A tyrosine on a loop of the target is the landmark of this site, offering a broad aromatic ring beside a stretch of helix. The target is a DUF6973 domain-containing protein from Flavobacteriaceae, possibly just one domain of it, and the binder is a nanobody. All the structures and changes in binding described here come from computation, not experiment.

Target sequence: MQHLPFILPTYRATKSCMIVSTANFGRAHYKNGPANAFRHAYWNYAIAKACEKYSTNTKKIVSWTKDITDWHEFAFPNRELAKVMDCHNNLVGLVTYQEQSFSTSEEAINYFLELAENSVKIKHSNETKNLKYSLVHITASDER

Starting nanobody: EVQLVESGGGLVQAGGSLRLSCVASGIIVSKTVMAWYRQPPGNERDWVATITRHMIDYADSVKGRFTVSRDNAKNTLYLQMNSLEPEDTATYYCWDGKNDIWGQGTLVTVSS

Predicted structure:
Amino acid sequence: MQHLPFILPTYRATKSCMIVSTANFGRAHYKNGPANAFRHAYWNYAIAKACEKYSTNTKKIVSWTKDITDWHEFAFPNRELAKVMDCHNNLVGLVTYQEQSFSTSEEAINYFLELAENSVKIKHSNETKNLKYSLVHITASDER
Amino acid sequence: EVQLVESGGGLVQAGGSLRLSCVASGIIVSKTVMAWYRQPPGNERDWVATITRHMIDYADSVKGRFTVSRDNAKNTLYLQMNSLEPEDTATYYCWDGKNDIWGQGTLVTVSS
């Protein structure tokens, strides 16, 4: 199986992402606000970064990470707007992995924390277009 | 209260240059996700560029010709437009992504 080596780093990165998200936001990262945007973006970055131990093929790493996080969003039903938000924030994390360099995981975490603080509030699915480098969130009235 | 005021539009010949300004109040331009949009006559608003604290992204149609910048002391966002084409004729708007606030726009007309 060409992706078998990525299973363990994916599991470890997912656990680390949950720990980091809870440490910074308590339980808020389970809601539809900026903390959730952080978790989704950092999750994708962390998976891809962890997979580098097992492959130098960035294209393979990106494809794997996208497949896993996309599968997660489709496997767990959500309102359409929240699904669009989550998929967008996943993509921002992956774009950041491809285009940014950080010396430490703390630098990456701080980068995503800043993006979350300045995330764009959306009300409609088409509002994520043209926000390639920005996280998005929805109001509490769009609760899960 | 957030206010955005665009200026600098006008008539320019194809191949020319123009710099638009968007003066902001009620937000900090250097920290806010902001964008330039344009609305050609009789058409929908088109995205031009988005600027964050860290990154700028451009529409393919303007990449290499347009440059977004800001002056933090004046709390102002700029759009430098070079090598202008008749297809760039539009009303240009700045946008505050955090509060979903638009300016009133400034008209750019590019003659052939």

Residues are numbered sequentially along each chain, not by an antibody scheme. At the start, the nanobody's CDR2 loop lies against that tyrosine, Y133, and reaches the target's helical Y111 and E114, while CDR1 and CDR3 meet at the target's V120. Each mutant carries one substitution in the nanobody and is compared with the parent, the best design so far.

## Mutant 1: T32->S

The nanobody's T32, in CDR1, makes no lasting contact with the target. Can removing its methyl group matter?

Result: The substitution is expected to help, and this mutant becomes the parent. S32 just grazes the target's N118, too little contact to explain the gain. Perhaps the unbranched side chain lets CDR1 settle more easily.

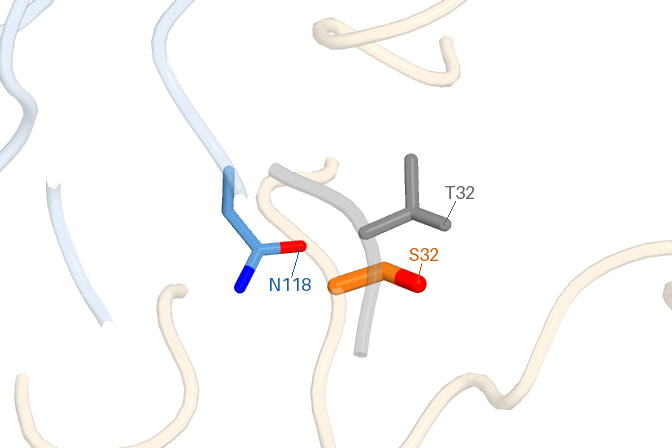
T32->S beside the target's N118, with the old side chain in gray, the new one in orange and target residues in blue. Dashes in these pictures mark polar contacts in a single prediction; only those that persist from model to model count as bonds in the text.

## Mutant 2: M55->F

M55, in CDR2, rests against the target's Y133. What happens when one aromatic ring is offered to another?

Result: Phenylalanine is expected to hurt, so M55 stays. F55 touches Y133 and the target's Q100, and nearby the nanobody's R53 and H54 gain contacts with E114. However, T52 leaves Y133 and D57 leaves the target's K132. The rigid ring may displace neighbors that flexible methionine accommodates.

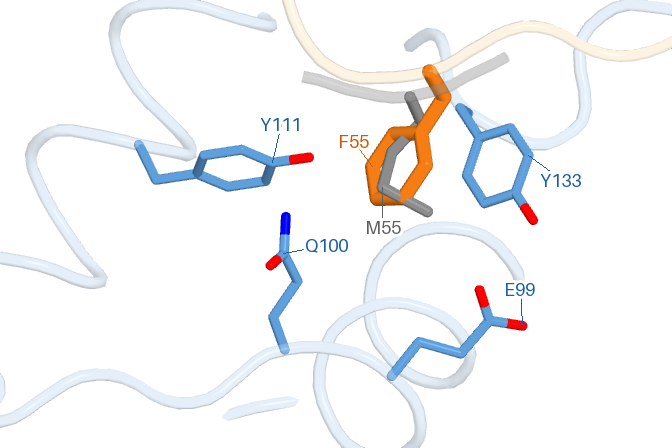
M55->F with the target's E99, Q100, Y111 and Y133.

## Mutant 3: V33->P

V33, in CDR1, nestles against the target's V120 and S134. Can proline, similar in size and also nonpolar, do the same job?

Result: This is expected to hurt badly, and valine is kept. P33 holds on to V120 but trades S134 for N118. The nanobody's K98 shifts from the backbone of the target's E117 to N118, while R53 loses its packing against E114 and D57 against K132. Proline restricts the backbone and lacks an amide hydrogen, which could account for such widespread rearrangement.

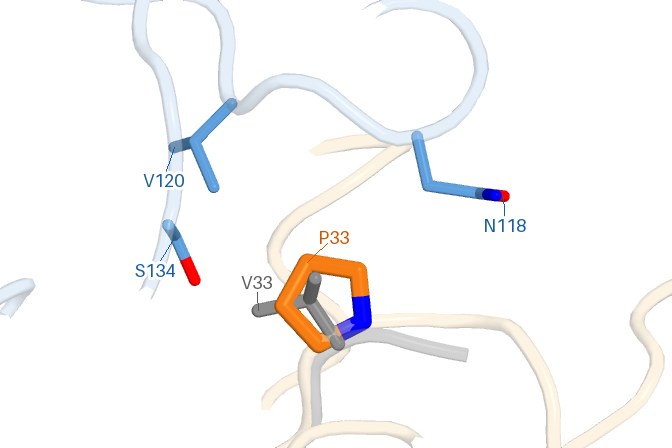
V33->P with the target's N118, V120 and S134.

## Mutant 4: G97->S

G97, in CDR3, only brushes the target's V120. What does a small polar side chain do here?

Result: Serine is expected to hurt a great deal, and the parent stands. The mutant cannot be placed on the target with confidence, so there are no contacts to interpret. Glycine may be needed for lack of room, or for a backbone shape that other residues adopt poorly.

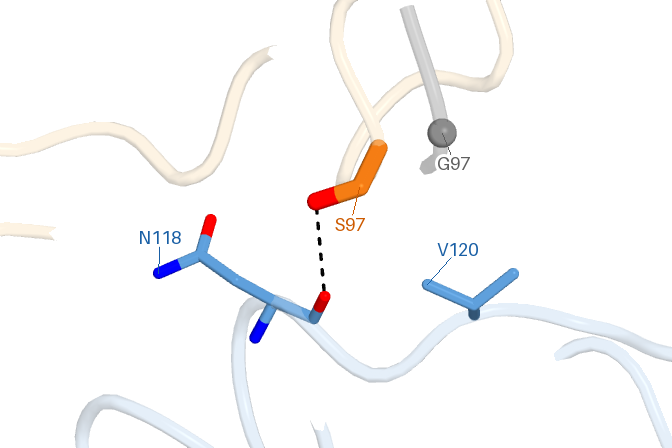
G97->S near the target's N118 and V120.

## Mutant 5: I56->L

I56, in CDR2, makes only glancing contact with the target's Y133. Does moving the branch of its side chain change anything?

Result: The swap is expected to hurt and is dropped. L56 skims Y133 just as isoleucine does, so the contacts do not explain the loss. Isoleucine's branch close to the backbone may help hold the shape of CDR2.

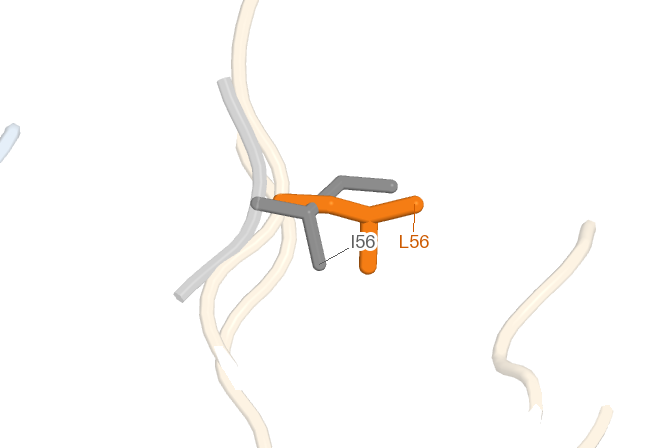
I56->L, with no target residue near enough to be drawn.

## Mutant 6: R53->K

R53, in CDR2, lies against the target's E114. How does a different positive side chain fare beside this acid?

Result: Lysine is expected to make no real difference, so the parent keeps R53. K53 lies along E114 and also forms a salt bridge with it. An exposed ion pair often gains little over contact with water, which may be why this one brings no advantage.

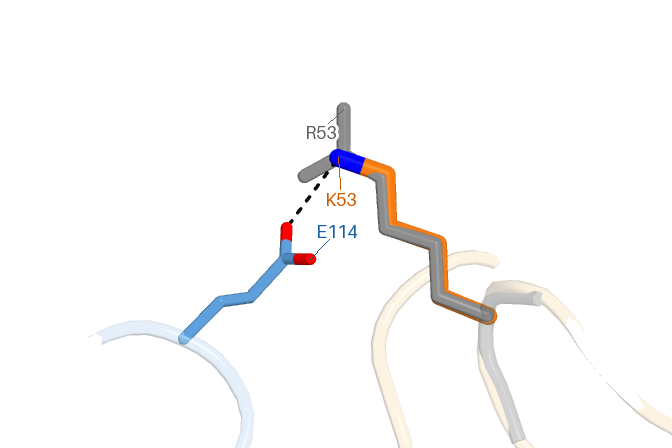
R53->K beside the target's E114.

## Mutant 7: W95->F

W95, in CDR3, covers the target's V120 and L131. Will a smaller aromatic residue serve?

Result: The smaller ring is expected to hurt severely, and tryptophan remains. No reliable bound arrangement emerges. Tryptophan's double ring probably spans these hydrophobic side chains in a way that phenylalanine cannot.

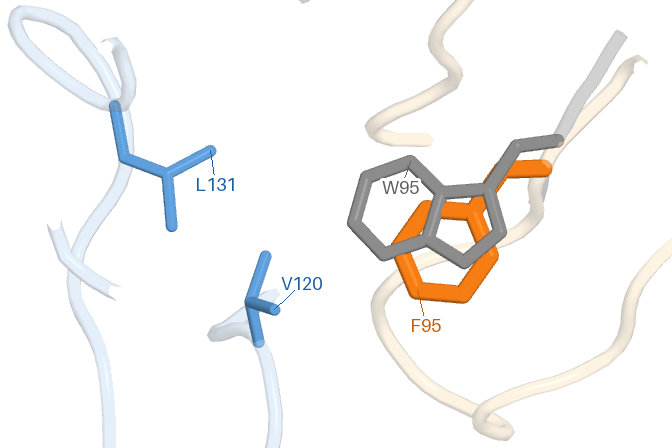
W95->F with the target's V120 and L131.

## Mutant 8: G97->H

Back in CDR3, G97 sits at the edge of contact with the target's V120. What about histidine, whose ring can both stack and hydrogen-bond?

Result: It is expected to hurt greatly and is not carried forward. As with serine, the position of the nanobody on the target becomes uncertain. Crowding or backbone strain could explain both outcomes.

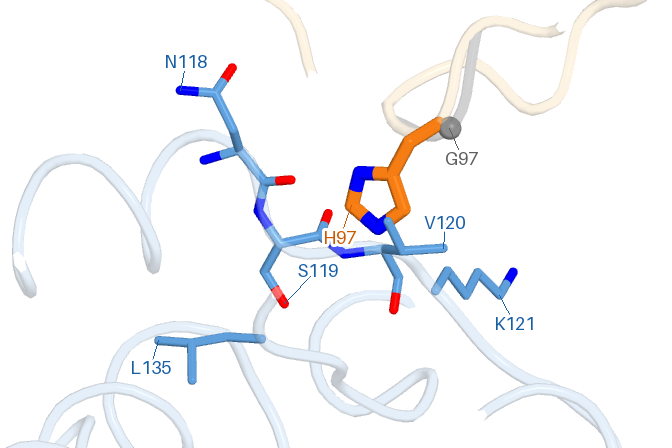
G97->H laid onto the parent's pose, with the target's N118, S119, V120, K121 and L135.

## Mutant 9: G97->A

Alanine adds only a methyl group where G97 brushes the target's V120. How does a small nonpolar addition fare next to valine?

Result: Even this is expected to hurt badly, so glycine stays. A97 does press against V120, and R53 gains a salt bridge with E114, but W95 loses the target's L131 and D57 loses K132. The methyl group seems to lever the nanobody off that loop. Together, the substitutions at position 97 suggest that there is no room for a side chain.

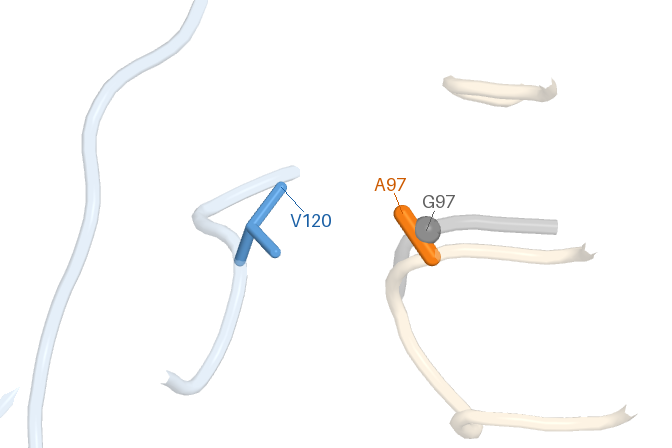
G97->A beside the target's V120.

## Mutant 10: R53->W

R53 meets the target's helix at E114. What follows if its charge gives way to the largest aromatic side chain?

Result: Tryptophan is expected to hurt heavily, leaving the parent unchanged. The mutant has no dependable placement, so the cause is uncertain. The wide double ring may fit poorly where slender arginine and lysine can bend.

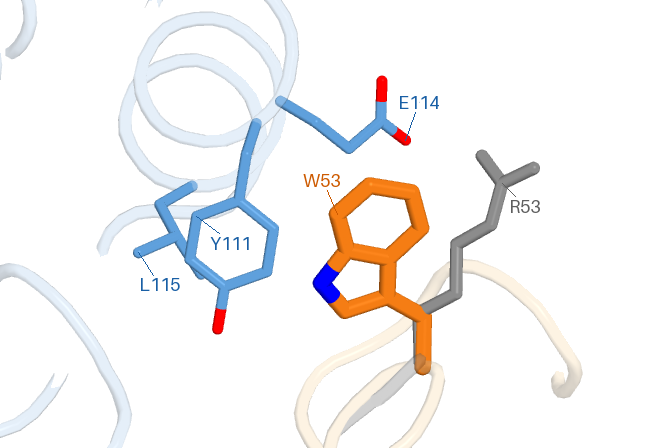
R53->W with the target's Y111, E114 and L115.

## Mutant 11: T52->R

T52, in CDR2, tucks against the target's Y133. Arginine can lie across aromatic rings and pair with acids, so what does it do here?

Result: The substitution is expected to hurt sharply, and T52 is retained. No convincing complex is predicted. A long, charged side chain probably cannot fit the space that threonine occupies between the target's loop and helix.

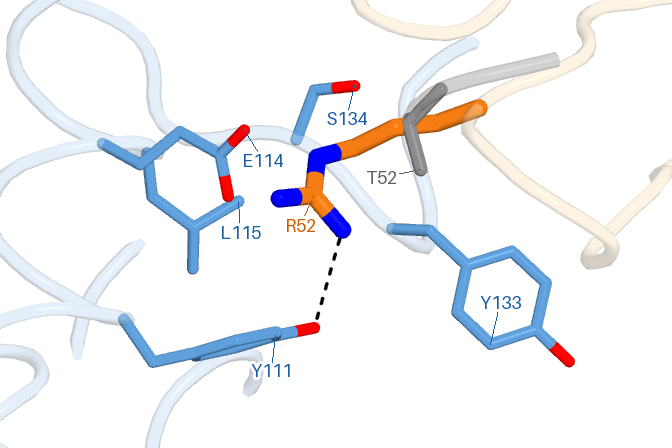
T52->R with the target's Y111, E114, L115, Y133 and S134.

## Mutant 12: M55->P

M55 lays its flexible chain against the target's Y133. Could proline's compact ring take its place?

Result: Proline is expected to hurt far more than the parent's other tested ring here, phenylalanine, and M55 stays. How the mutant would sit on the target is unclear. Proline likely both shortens the reach to Y133 and distorts CDR2, and neither ring offers methionine's flexibility.

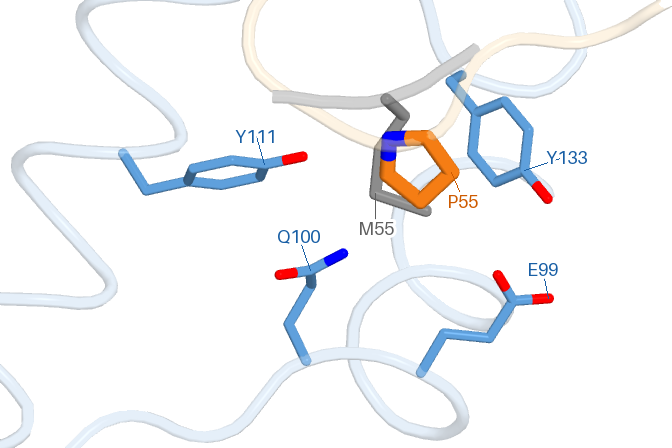
M55->P with the target's E99, Q100, Y111 and Y133.

## Mutant 13: D57->E

D57, in CDR2, sits against the target's K132 and Y133. What does an extra methylene do when the charge stays the same?

Result: The longer acid is expected to hurt a great deal and is set aside. E57 still touches both residues, but T52 loses its contact with Y133. The added length may nudge CDR2 out of position, though this modest change hardly explains so large a loss.

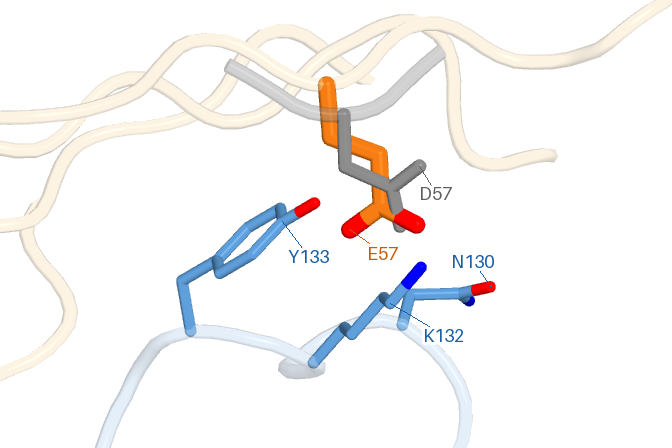
D57->E with the target's N130, K132 and Y133.

## Mutant 14: V33->L

V33 touches the target's V120 and S134. How does a longer hydrophobic side chain fit between them?

Result: Leucine is expected to hurt, so valine remains. L33 keeps S134 but loses V120. Although R53 gains a salt bridge with E114, the nanobody's T50 loses its hydrogen bond to the backbone of the target's N130, T52 leaves Y133, and D57 leaves K132. Leucine may prop the surfaces apart. With proline also faring poorly, the position seems to depend on valine's particular shape.

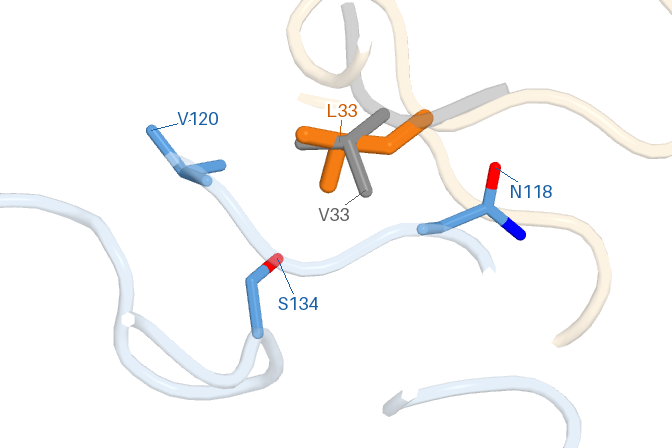
V33->L with the target's N118, V120 and S134.

## Mutant 15: R53->Y

R53 still rests against the target's E114. What happens with a single aromatic ring tipped by a hydroxyl?

Result: Tyrosine is expected to help, and this mutant becomes the parent. Y53 lies against both E114 and the target's Y111. The nanobody's H54 gives up its hydrogen bond to E114, but V33 reaches N118, and T52 now touches and hydrogen-bonds to S134. A single ring plausibly covers the helix better than arginine or lysine without tryptophan's width. Positive charge does not appear necessary here.

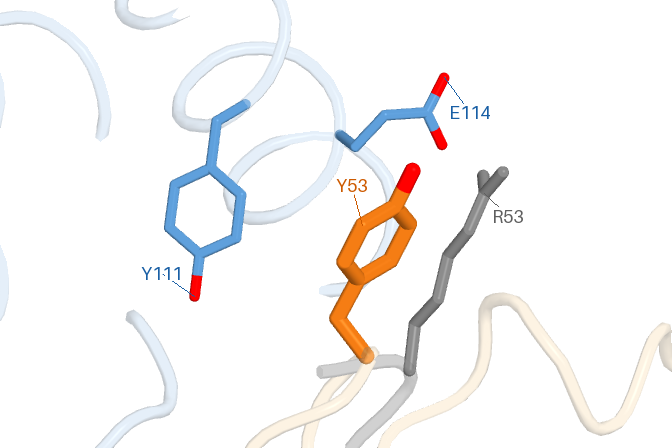
R53->Y with the target's Y111 and E114.

## What this target wants

The best design overall is T32->S + R53->Y. It is predicted to bind far better than the starting nanobody, and its interface is modelled with confidence.

Final nanobody: EVQLVESGGGLVQAGGSLRLSCVASGIIVSKSVMAWYRQPPGNERDWVATITYHMIDYADSVKGRFTVSRDNAKNTLYLQMNSLEPEDTATYYCWDGKNDIWGQGTLVTVSS

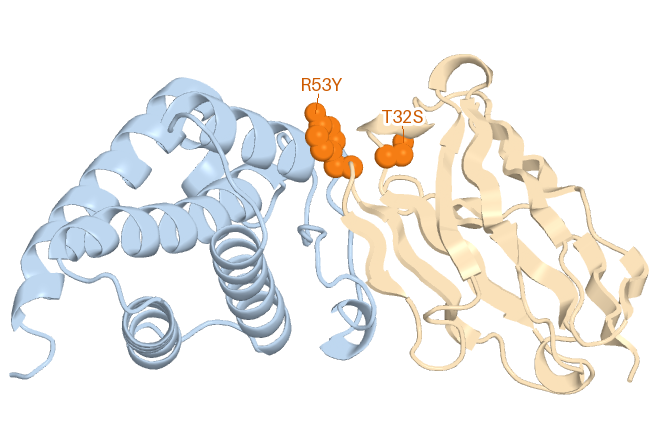
The whole final complex, with the target in pale blue, the nanobody in pale orange and the side chains that differ from the start as orange spheres.

The predictions favor a close fit along the target's loop from N130 to S134. The nanobody meets Y133 with small T52, flexible M55 and short, acidic D57, with I56 preferred over leucine between the last two. Framework residues W47 and T50 hold N130, though neither is varied here. Around the target's V120, the predictions favor compact valine at nanobody position 33, broad tryptophan at 95 and glycine at 97.

Against the helix, they favor tyrosine at 53, covering Y111 and E114, and serine over threonine at 32. In the final model, the untested H54, K31 and K98 add polar links to the target's Q100, N118 and E117, respectively.

The predictions disfavor proline at 33 or 55, added bulk at 33, 52, 55, 57 or 97, tryptophan at 53 and a smaller ring at 95. A salt bridge to E114 is no sign of progress by itself, since it appears in mutants expected to bind no better or worse. What the models favor is added contact with the helix that leaves the hold on the Y133 loop intact.